# Fitting a nanobody to a methionine-bearing helix and a strand edge

A protein surface that sets greasy side chains beside exposed backbone poses two chemical problems at once. Flexible methionines need nonpolar partners of a suitable shape, while the edge of a strand needs hydrogen bonds with the right geometry. The site here, on a DUF3887 domain-containing protein from an unclassified Frateuria, had both features, and the binder was a 123-residue nanobody.

Target sequence: MPRLPALLLACLACGAGHASSLAAPCAGKASRLSETLAAHDYRGANAQLGVTMRIMFSPEQLQSNWESLTAAYGAYRSHAEAAVASDDGKDVIVRVPLSFAKGTKTLQVACSADGNGDISSLAFL

Starting nanobody: QVQLQESGGGLVQAGSSLRLACAATGSTSNIAIMGWYRQAPGKQRGMVAIILRDGKIYYADSVKGRFTISRDNAKNTVYLQMNSLKPEDTATYYCHALARMKDSRYYGYRAYWGQGTQVTVSS

The two are predicted to dock like this:
Amino acid sequence: MPRLPALLLACLACGAGHASSLAAPCAGKASRLSETLAAHDYRGANAQLGVTMRIMFSPEQLQSNWESLTAAYGAYRSHAEAAVASDDGKDVIVRVPLSFAKGTKTLQVACSADGNGDISSLAFL
Amino acid sequence: QVQLQESGGGLVQAGSSLRLACAATGSTSNIAIMGWYRQAPGKQRGMVAIILRDGKIYYADSVKGRFTISRDNAKNTVYLQMNSLKPEDTATYYCHALARMKDSRYYGYRAYWGQGTQVTVSS
Repeated sequence: MPRLPALLLACLACGAGHASSLAAPCAGKASRLSETLAAHDYRGANAQLGVTMRIMFSPEQLQSNWESLTAAYGAYRSHAEAAVASDDGKDVIVRVPLSFAKGTKTLQVACSADGNGDISSLAFL
Repeated sequence: QVQLQESGGGLVQAGSSLRLACAATGSTSNIAIMGWYRQAPGKQRGMVAIILRDGKIYYADSVKGRFTISRDNAKNTVYLQMNSLKPEDTATYYCHALARMKDSRYYGYRAYWGQGTQVTVSS
């Protein structure tokens, strides 16, 4: 290993310092949301959302949305690591690729600094 | 896109009243929820009152009976009537809207925030 200036730094120069304090918590919430949906824990999924989002995405609506995915794409298999798609310091967008028997869908969430970092947007792409 | 503009903040004595207004412009037909959050120094932003498109209203426990949210649909404006103000109501008050994103198979919502208006209640 010693001859790898692999710390090359190139990674260090990538501006890793631009990630906001929202990024890691938002990625965690996105992963937990996907895990609770896959476990059919729709109350737990609802609890990951900000207050107004919890009203719009009732446990019953989350169940209906999830069942529409499994009806269309077959049984859920796994999710990939949550990835930050965008981070402008006010909003963080995170994507979680979901694998089903017949295809993939991506869970996208946004977390907003103005909303205490809570999930403020939810979509399946 | 939705833009939110607050007005009506100020400095008042404890026991006084204030009325806040928030006008929404832009893609307002997609707004499902409008309302008010507040943030005091050193605290997280918390919900105060929200009103849904169907007229259902939710309040934080700390303001029930003192604050009233109302809406003028013709103007796309929500109001917060704040009565019996206390020093602990001192905060920046932010207008909030939750608007539907367009997706024909699945739905999502996006939050919008105003820049805030200061309310200071002196004892």

Every structure and binding outcome below was predicted by computation, and none was measured. Residues are numbered sequentially along each chain, without an antibody numbering scheme.

In the starting model, the nanobody's three binding loops (CDR1, CDR2 and CDR3) gathered around the target's helical Thr52, Met53, Ile55 and Met56. CDR3 also reached a target strand at Ser120 and Ser121, and framework Arg45 formed a salt bridge with the target's Asp114. Each variant was made from, and compared with, the best design up to that point, called the parent sequence.

## Leu98Phe

At first pass, Leu98Phe seemed binding-neutral in the prediction. Leu98, in CDR3, rested against the target's Thr52, Met53 and Met56, and the larger phenylalanine kept those partners while reaching Ser120. Elsewhere, the binder's Tyr106 met target Lys105, and its Trp113 left target Gly115. Gains and losses may have cancelled, and the parent sequence stayed.

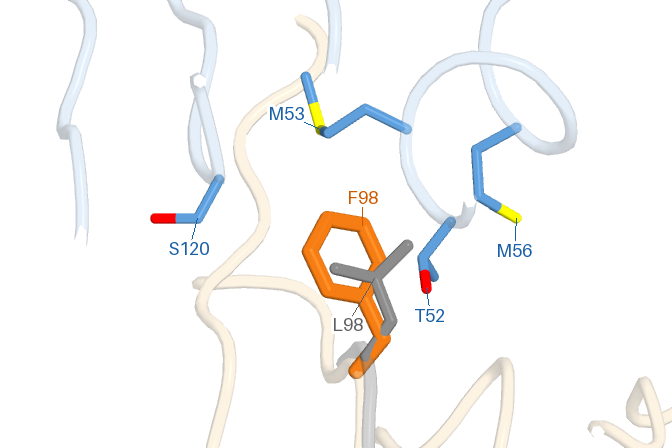
Leu98Phe beside target Thr52, Met53, Met56 and Ser120, with the old side chain gray, the new one orange and target residues blue. Only one of the repeated predictions is pictured each time, with dashes for its possible hydrogen bonds; a bond that most other predictions lack is treated as absent in the text.

## Leu52Met + His96Tyr

With Leu52Met + His96Tyr installed, the nanobody was predicted to be a far superior binder. In CDR2, Leu52 had leaned on the target's Ile55, which methionine only grazed. In CDR3, His96 had hydrogen-bonded to target Thr52, whereas tyrosine packed against it, and the binder's Leu98 lost touch with that threonine. These contacts did not explain so large a gain, and neither substitution could be credited alone. Both entered the parent sequence.

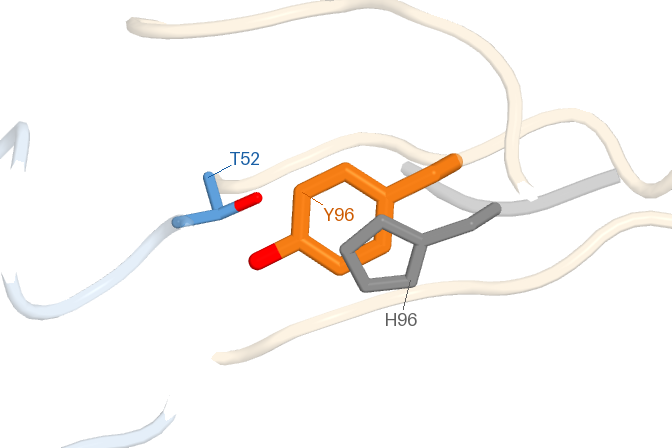
His96Tyr next to target Thr52.

## Tyr96His + Gly108Ile + Arg110His

One would expect this variant to bind much more weakly than the parent sequence. Before the change, Tyr96 lay against target Thr52, while CDR3's Gly108 and Arg110 skimmed the strand from Ser120 to Ala123. Afterwards, the complex could not be modelled with confidence. A branched isoleucine may have strained the loop where glycine had been, but the three effects could not be separated. The variant was dropped.

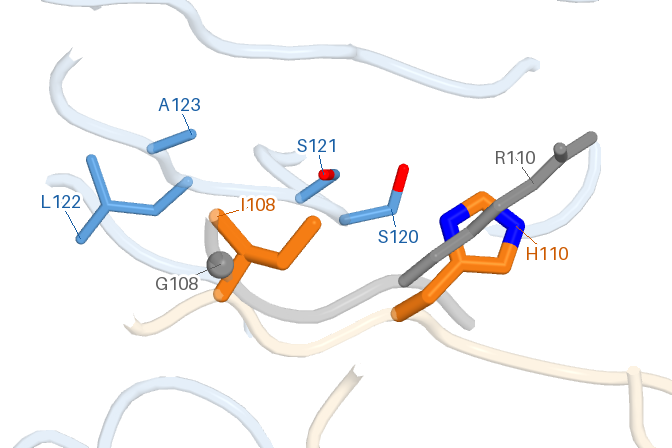
Gly108Ile and Arg110His along target Ser120, Ser121, Leu122 and Ala123.

## Tyr106Gly

Tyr106Gly appeared to help predicted binding. The CDR3 tyrosine had packed against the target's Ile93, while glycine merely brushed target Lys105 and Phe124. Since a contact was given up, the benefit may have come from letting the loop settle differently along the strand once the ring was gone. Gly106 was carried forward.

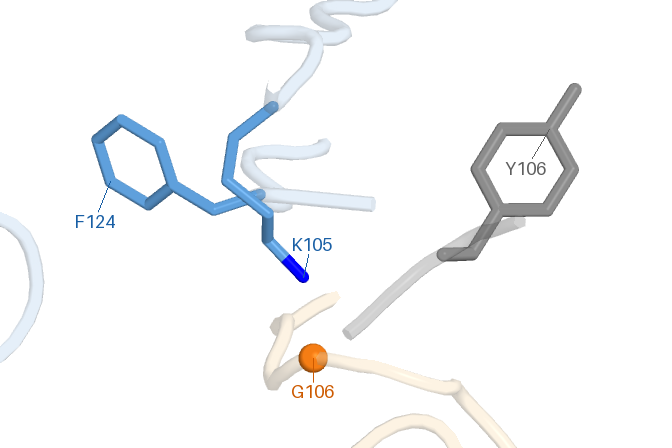
Tyr106Gly near target Lys105 and Phe124, with the old binder laid onto the new pose.

## Arg110His + Ala111Ile

Carrying Arg110His + Ala111Ile, the nanobody was modelled as an inferior binder. Histidine sat against target Ser121, as arginine had. Isoleucine preserved Ala111's packing and backbone hydrogen bond with target Ser120, and extended to Met53. No lost contact accounted for the decline, though replacing arginine removed a positive charge. The pair was set aside.

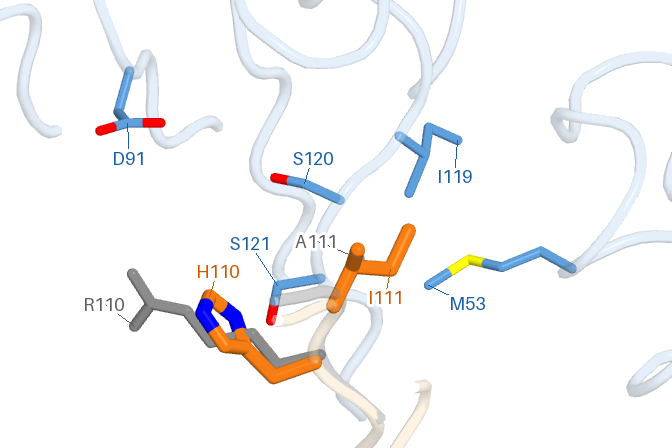
Arg110His and Ala111Ile among target Met53, Asp91, Ile119, Ser120 and Ser121.

## Tyr96His + Tyr107Asp + Ala111Ile

This variant was expected to bind far more tightly than the parent sequence. The restored His96 both packed against and hydrogen-bonded to target Thr52, which the binder's Leu98 also touched again. Asp107 gave up the tyrosine's packing on target Asn65 and Phe124 but kept the backbone hydrogen bond to Phe124. Ile111 again added nonpolar contact with target Met53.

Plausibly, CDR3 now gripped the helix more closely while staying paired with the strand. No substitution was isolated, and His96 and Ile111 had each appeared in a poorer variant, so the credit belonged to the combination. All three joined the parent sequence.

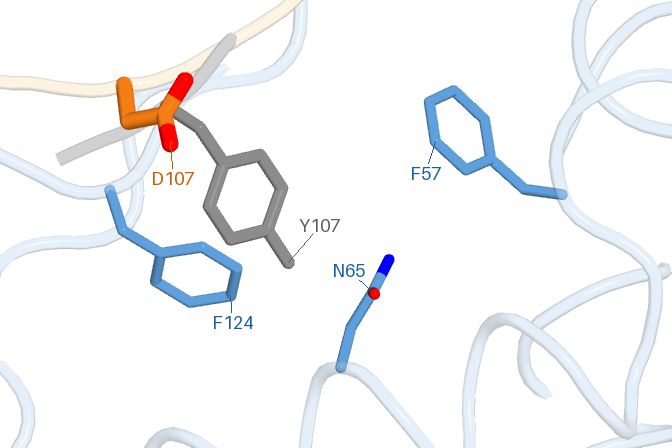
Tyr107Asp with target Phe57, Asn65 and Phe124.

## Leu98Val

The prediction for Leu98Val was a large loss of binding. Leucine had spanned target Thr52, Met53 and Met56, but the shorter valine reached only Thr52. Framework Tyr37 also lost its hydrogen bond to the backbone of target Thr52, and the binder's Asp107 lost its bond to target Phe124. Falling short of the methionines seemed to unsettle the wider interface, and leucine stayed.

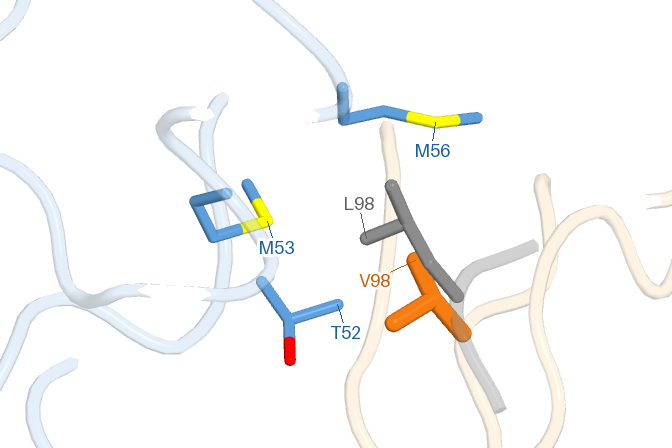
Leu98Val facing target Thr52, Met53 and Met56.

## Ile50Val + Leu98Ala + Tyr109Phe

With these three substitutions, the nanobody was computed to be a far poorer binder. In the parent sequence, CDR2's Ile50 touched target Ile55, Leu98 covered the helix, and CDR3's Tyr109 lay against target Met56 and Phe57. The variant yielded no reliable pose and was discarded. Every change trimmed a side chain at this largely nonpolar patch, and the valine result made Ala98 a likely contributor.

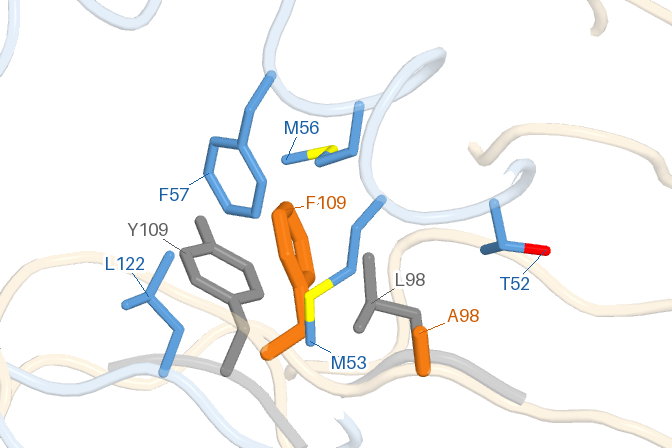
Leu98Ala and Tyr109Phe near target Thr52, Met53, Met56, Phe57 and Leu122, with the variant laid onto the earlier design's pose.

## Tyr109Glu

One would expect Tyr109Glu to bind much more weakly. Glutamate retained the tyrosine's backbone hydrogen bonds to target Ser121 and Leu122 and its contact with Phe57, but traded Met56 for Met53. The binder's Tyr37 and Asp107 lost their backbone links to the target. Burying a carboxylate among nonpolar side chains was probably costly, and the tyrosine remained.

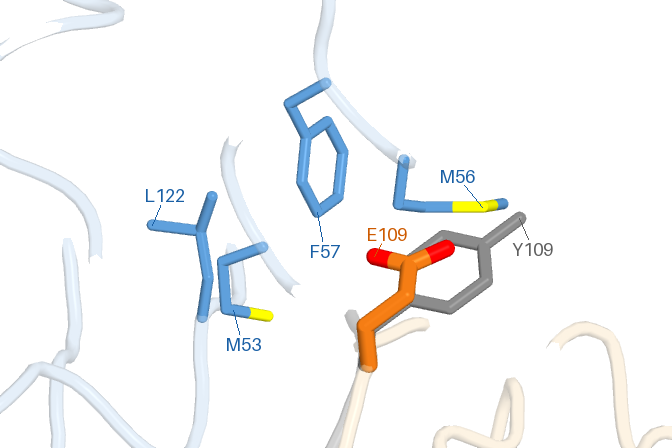
Tyr109Glu among target Met53, Met56, Phe57 and Leu122.

## Gly108Arg + Tyr109Phe + Ile111Thr

This trio seemed to hurt predicted binding badly. Arg108 packed on target Ala123, which glycine had only skimmed, and Phe109 added Met53 to the tyrosine's contacts. Thr111 gained a hydrogen bond to the backbone of target Ser120 but gave up isoleucine's hold on Met53. The backbone links made by the binder's Tyr37 and Asp107 vanished again, suggesting that the local gains came with a poorer overall fit. None of the three was kept.

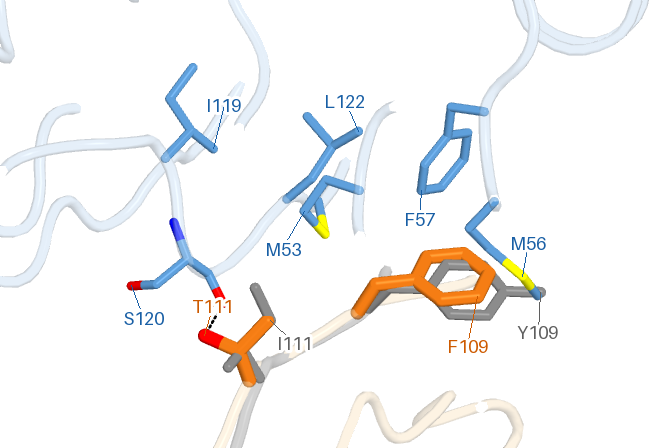
Tyr109Phe and Ile111Thr with target Met53, Met56, Phe57, Ile119, Ser120 and Leu122.

## Arg105Ser

With Arg105Ser in place, the nanobody was predicted to be an equivalent binder. This CDR3 arginine had only glancing contact with target Phe124 and Leu125, and serine just grazed Leu125. Its length and charge apparently mattered little, and the parent sequence was unchanged.

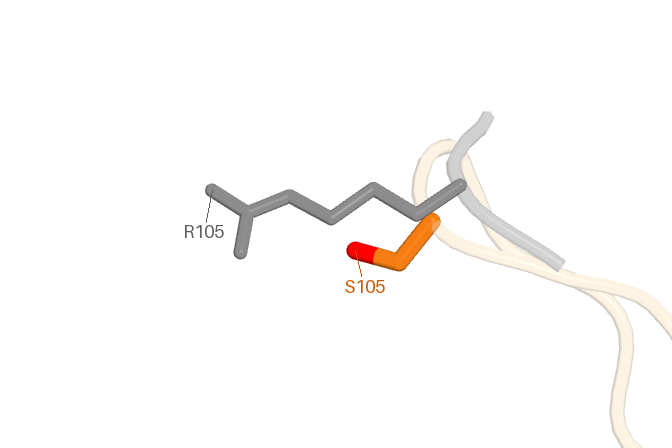
Arg105Ser, with no target residue close enough to be drawn.

## Leu98Phe

On the current parent sequence, Leu98Phe was expected to bind far more weakly. The ring kept leucine's partners and added target Phe57, and the binder's Trp113 gained contact with target Gly115. However, the binder's Tyr109 lost Met56. The same substitution had been neutral in the starting design, so the remodelled interface, now including Ile111, may have left less room for a ring. Leucine was retained.

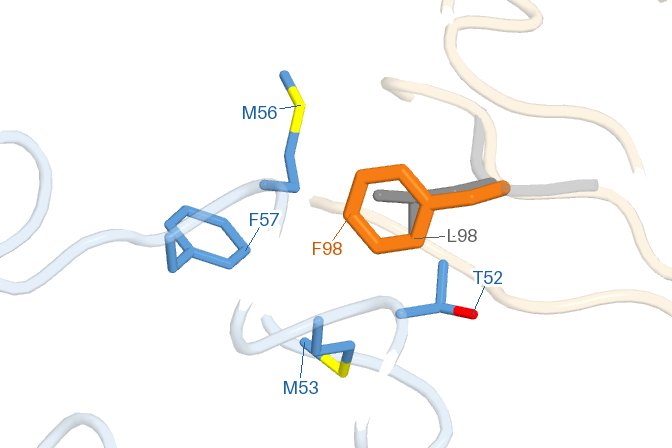
Leu98Phe against target Thr52, Met53, Met56 and Phe57.

## Arg105Tyr + Tyr109Pro

Arg105Tyr + Tyr109Pro looked detrimental to modelled binding. Tyr105 made a backbone hydrogen bond to target Gln108, where arginine had hardly engaged the target. Pro109 packed on target Met53, Phe57 and Leu122 and kept the Leu122 hydrogen bond. It lost Met56 and the bond to Ser121, the latter consistent with proline having no backbone NH. The binder's Ile111 gained target Thr52, but the Tyr37 and Asp107 backbone links broke. The pair was not adopted.

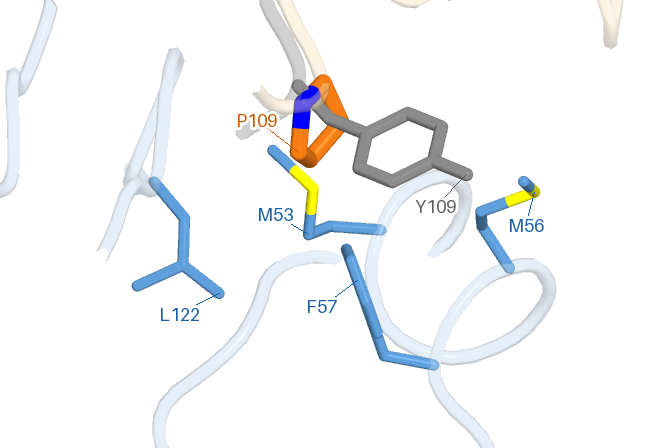
Tyr109Pro beside target Met53, Met56, Phe57 and Leu122.

## Leu98Ala + Gly108His + Arg110Lys

With this set installed, the nanobody was predicted to be markedly inferior. Ala98 lost both target methionines and scarcely reached Thr52. His108, like glycine, only skimmed the strand, and Lys110 had no stable replacement for arginine's contact with target Ser121. The binder's Tyr109 picked up target Met53, but Asp107 lost its bond to Phe124. A gap at position 98 was again a plausible cause, though not an isolated one, and the variant was dropped.

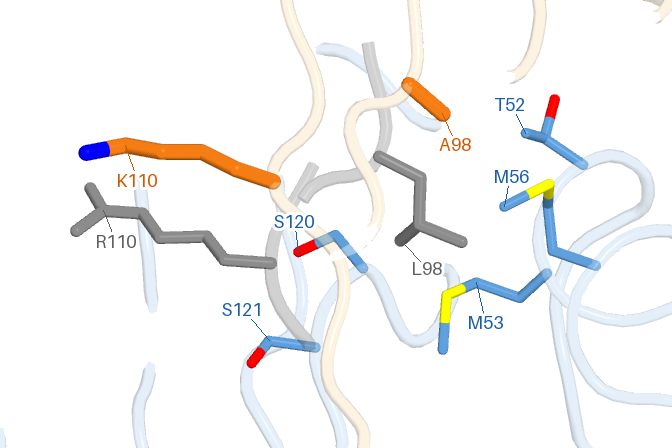
Leu98Ala and Arg110Lys with target Thr52, Met53, Met56, Ser120 and Ser121.

## Gly106Ile

One would expect Gly106Ile to bind about as tightly as the parent sequence. Isoleucine packed against target Ala123 and Leu125, where glycine had only brushed Phe124 and Leu125. The added contact brought no clear benefit, but it suggested that the earlier gain had more to do with removing tyrosine than with glycine's flexibility. Gly106 stayed.

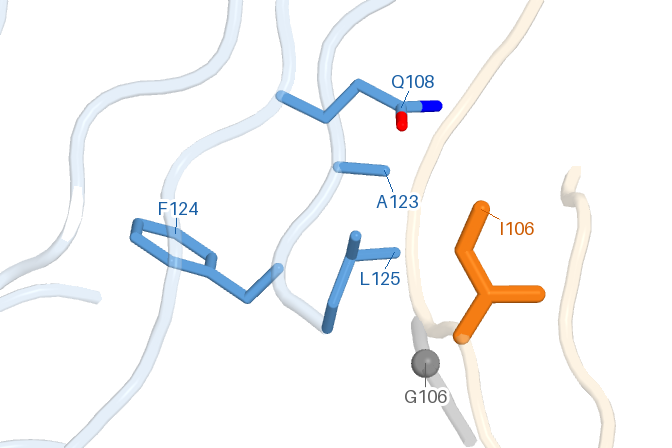
Gly106Ile near target Gln108, Ala123, Phe124 and Leu125.

## What this target wants from a binder

The best design came from the Tyr96His + Tyr107Asp + Ala111Ile variant. With position 96 back to histidine, it differed from the start by Leu52Met + Tyr106Gly + Tyr107Asp + Ala111Ile. It was predicted to bind far better than the starting nanobody, with a confidently modelled interface.

Final nanobody: QVQLQESGGGLVQAGSSLRLACAATGSTSNIAIMGWYRQAPGKQRGMVAIIMRDGKIYYADSVKGRFTISRDNAKNTVYLQMNSLKPEDTATYYCHALARMKDSRGDGYRIYWGQGTQVTVSS

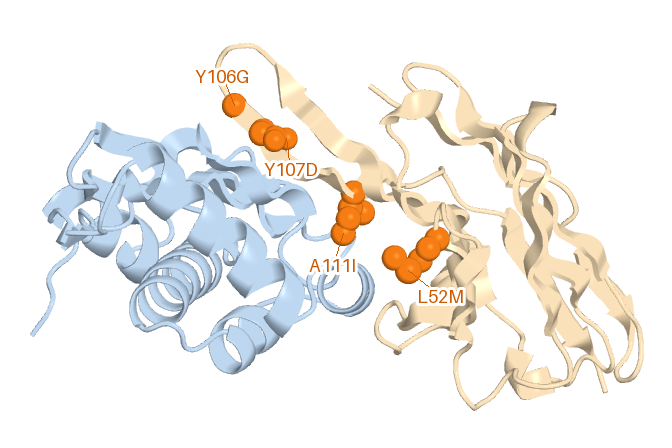
The final complex, with the target pale blue, the binder pale orange and side chains that differ from the start as orange spheres.

The predictions favored closely fitted nonpolar cover for the target's Met53, Met56 and Phe57. That meant leucine at binder position 98 and tyrosine at 109, with Ile111 contributing as part of a successful combination. Target Thr52 took hydrogen bonds from the binder's His96 and Tyr37, while Ile50, Met52 and Tyr58 covered target Ile55. Framework Arg45 kept its salt bridge to target Asp114, although its importance was never tested.

Along the target strand from Ser120 to Phe124, the favored design paired backbone to backbone through binder residues 107, 109 and 111. Gly108 and Arg110 were the safer choices, though they were only ever replaced alongside other substitutions. Position 105 tolerated serine, and 106 accepted glycine or isoleucine.

The predictions argued against shortening Leu98, enlarging it in the refined interface, putting a negative charge at 109, or keeping tyrosine at 106. Extra local contacts were a poor guide, particularly when the binder's Asp107 lost its hydrogen bond to the far end of the target strand.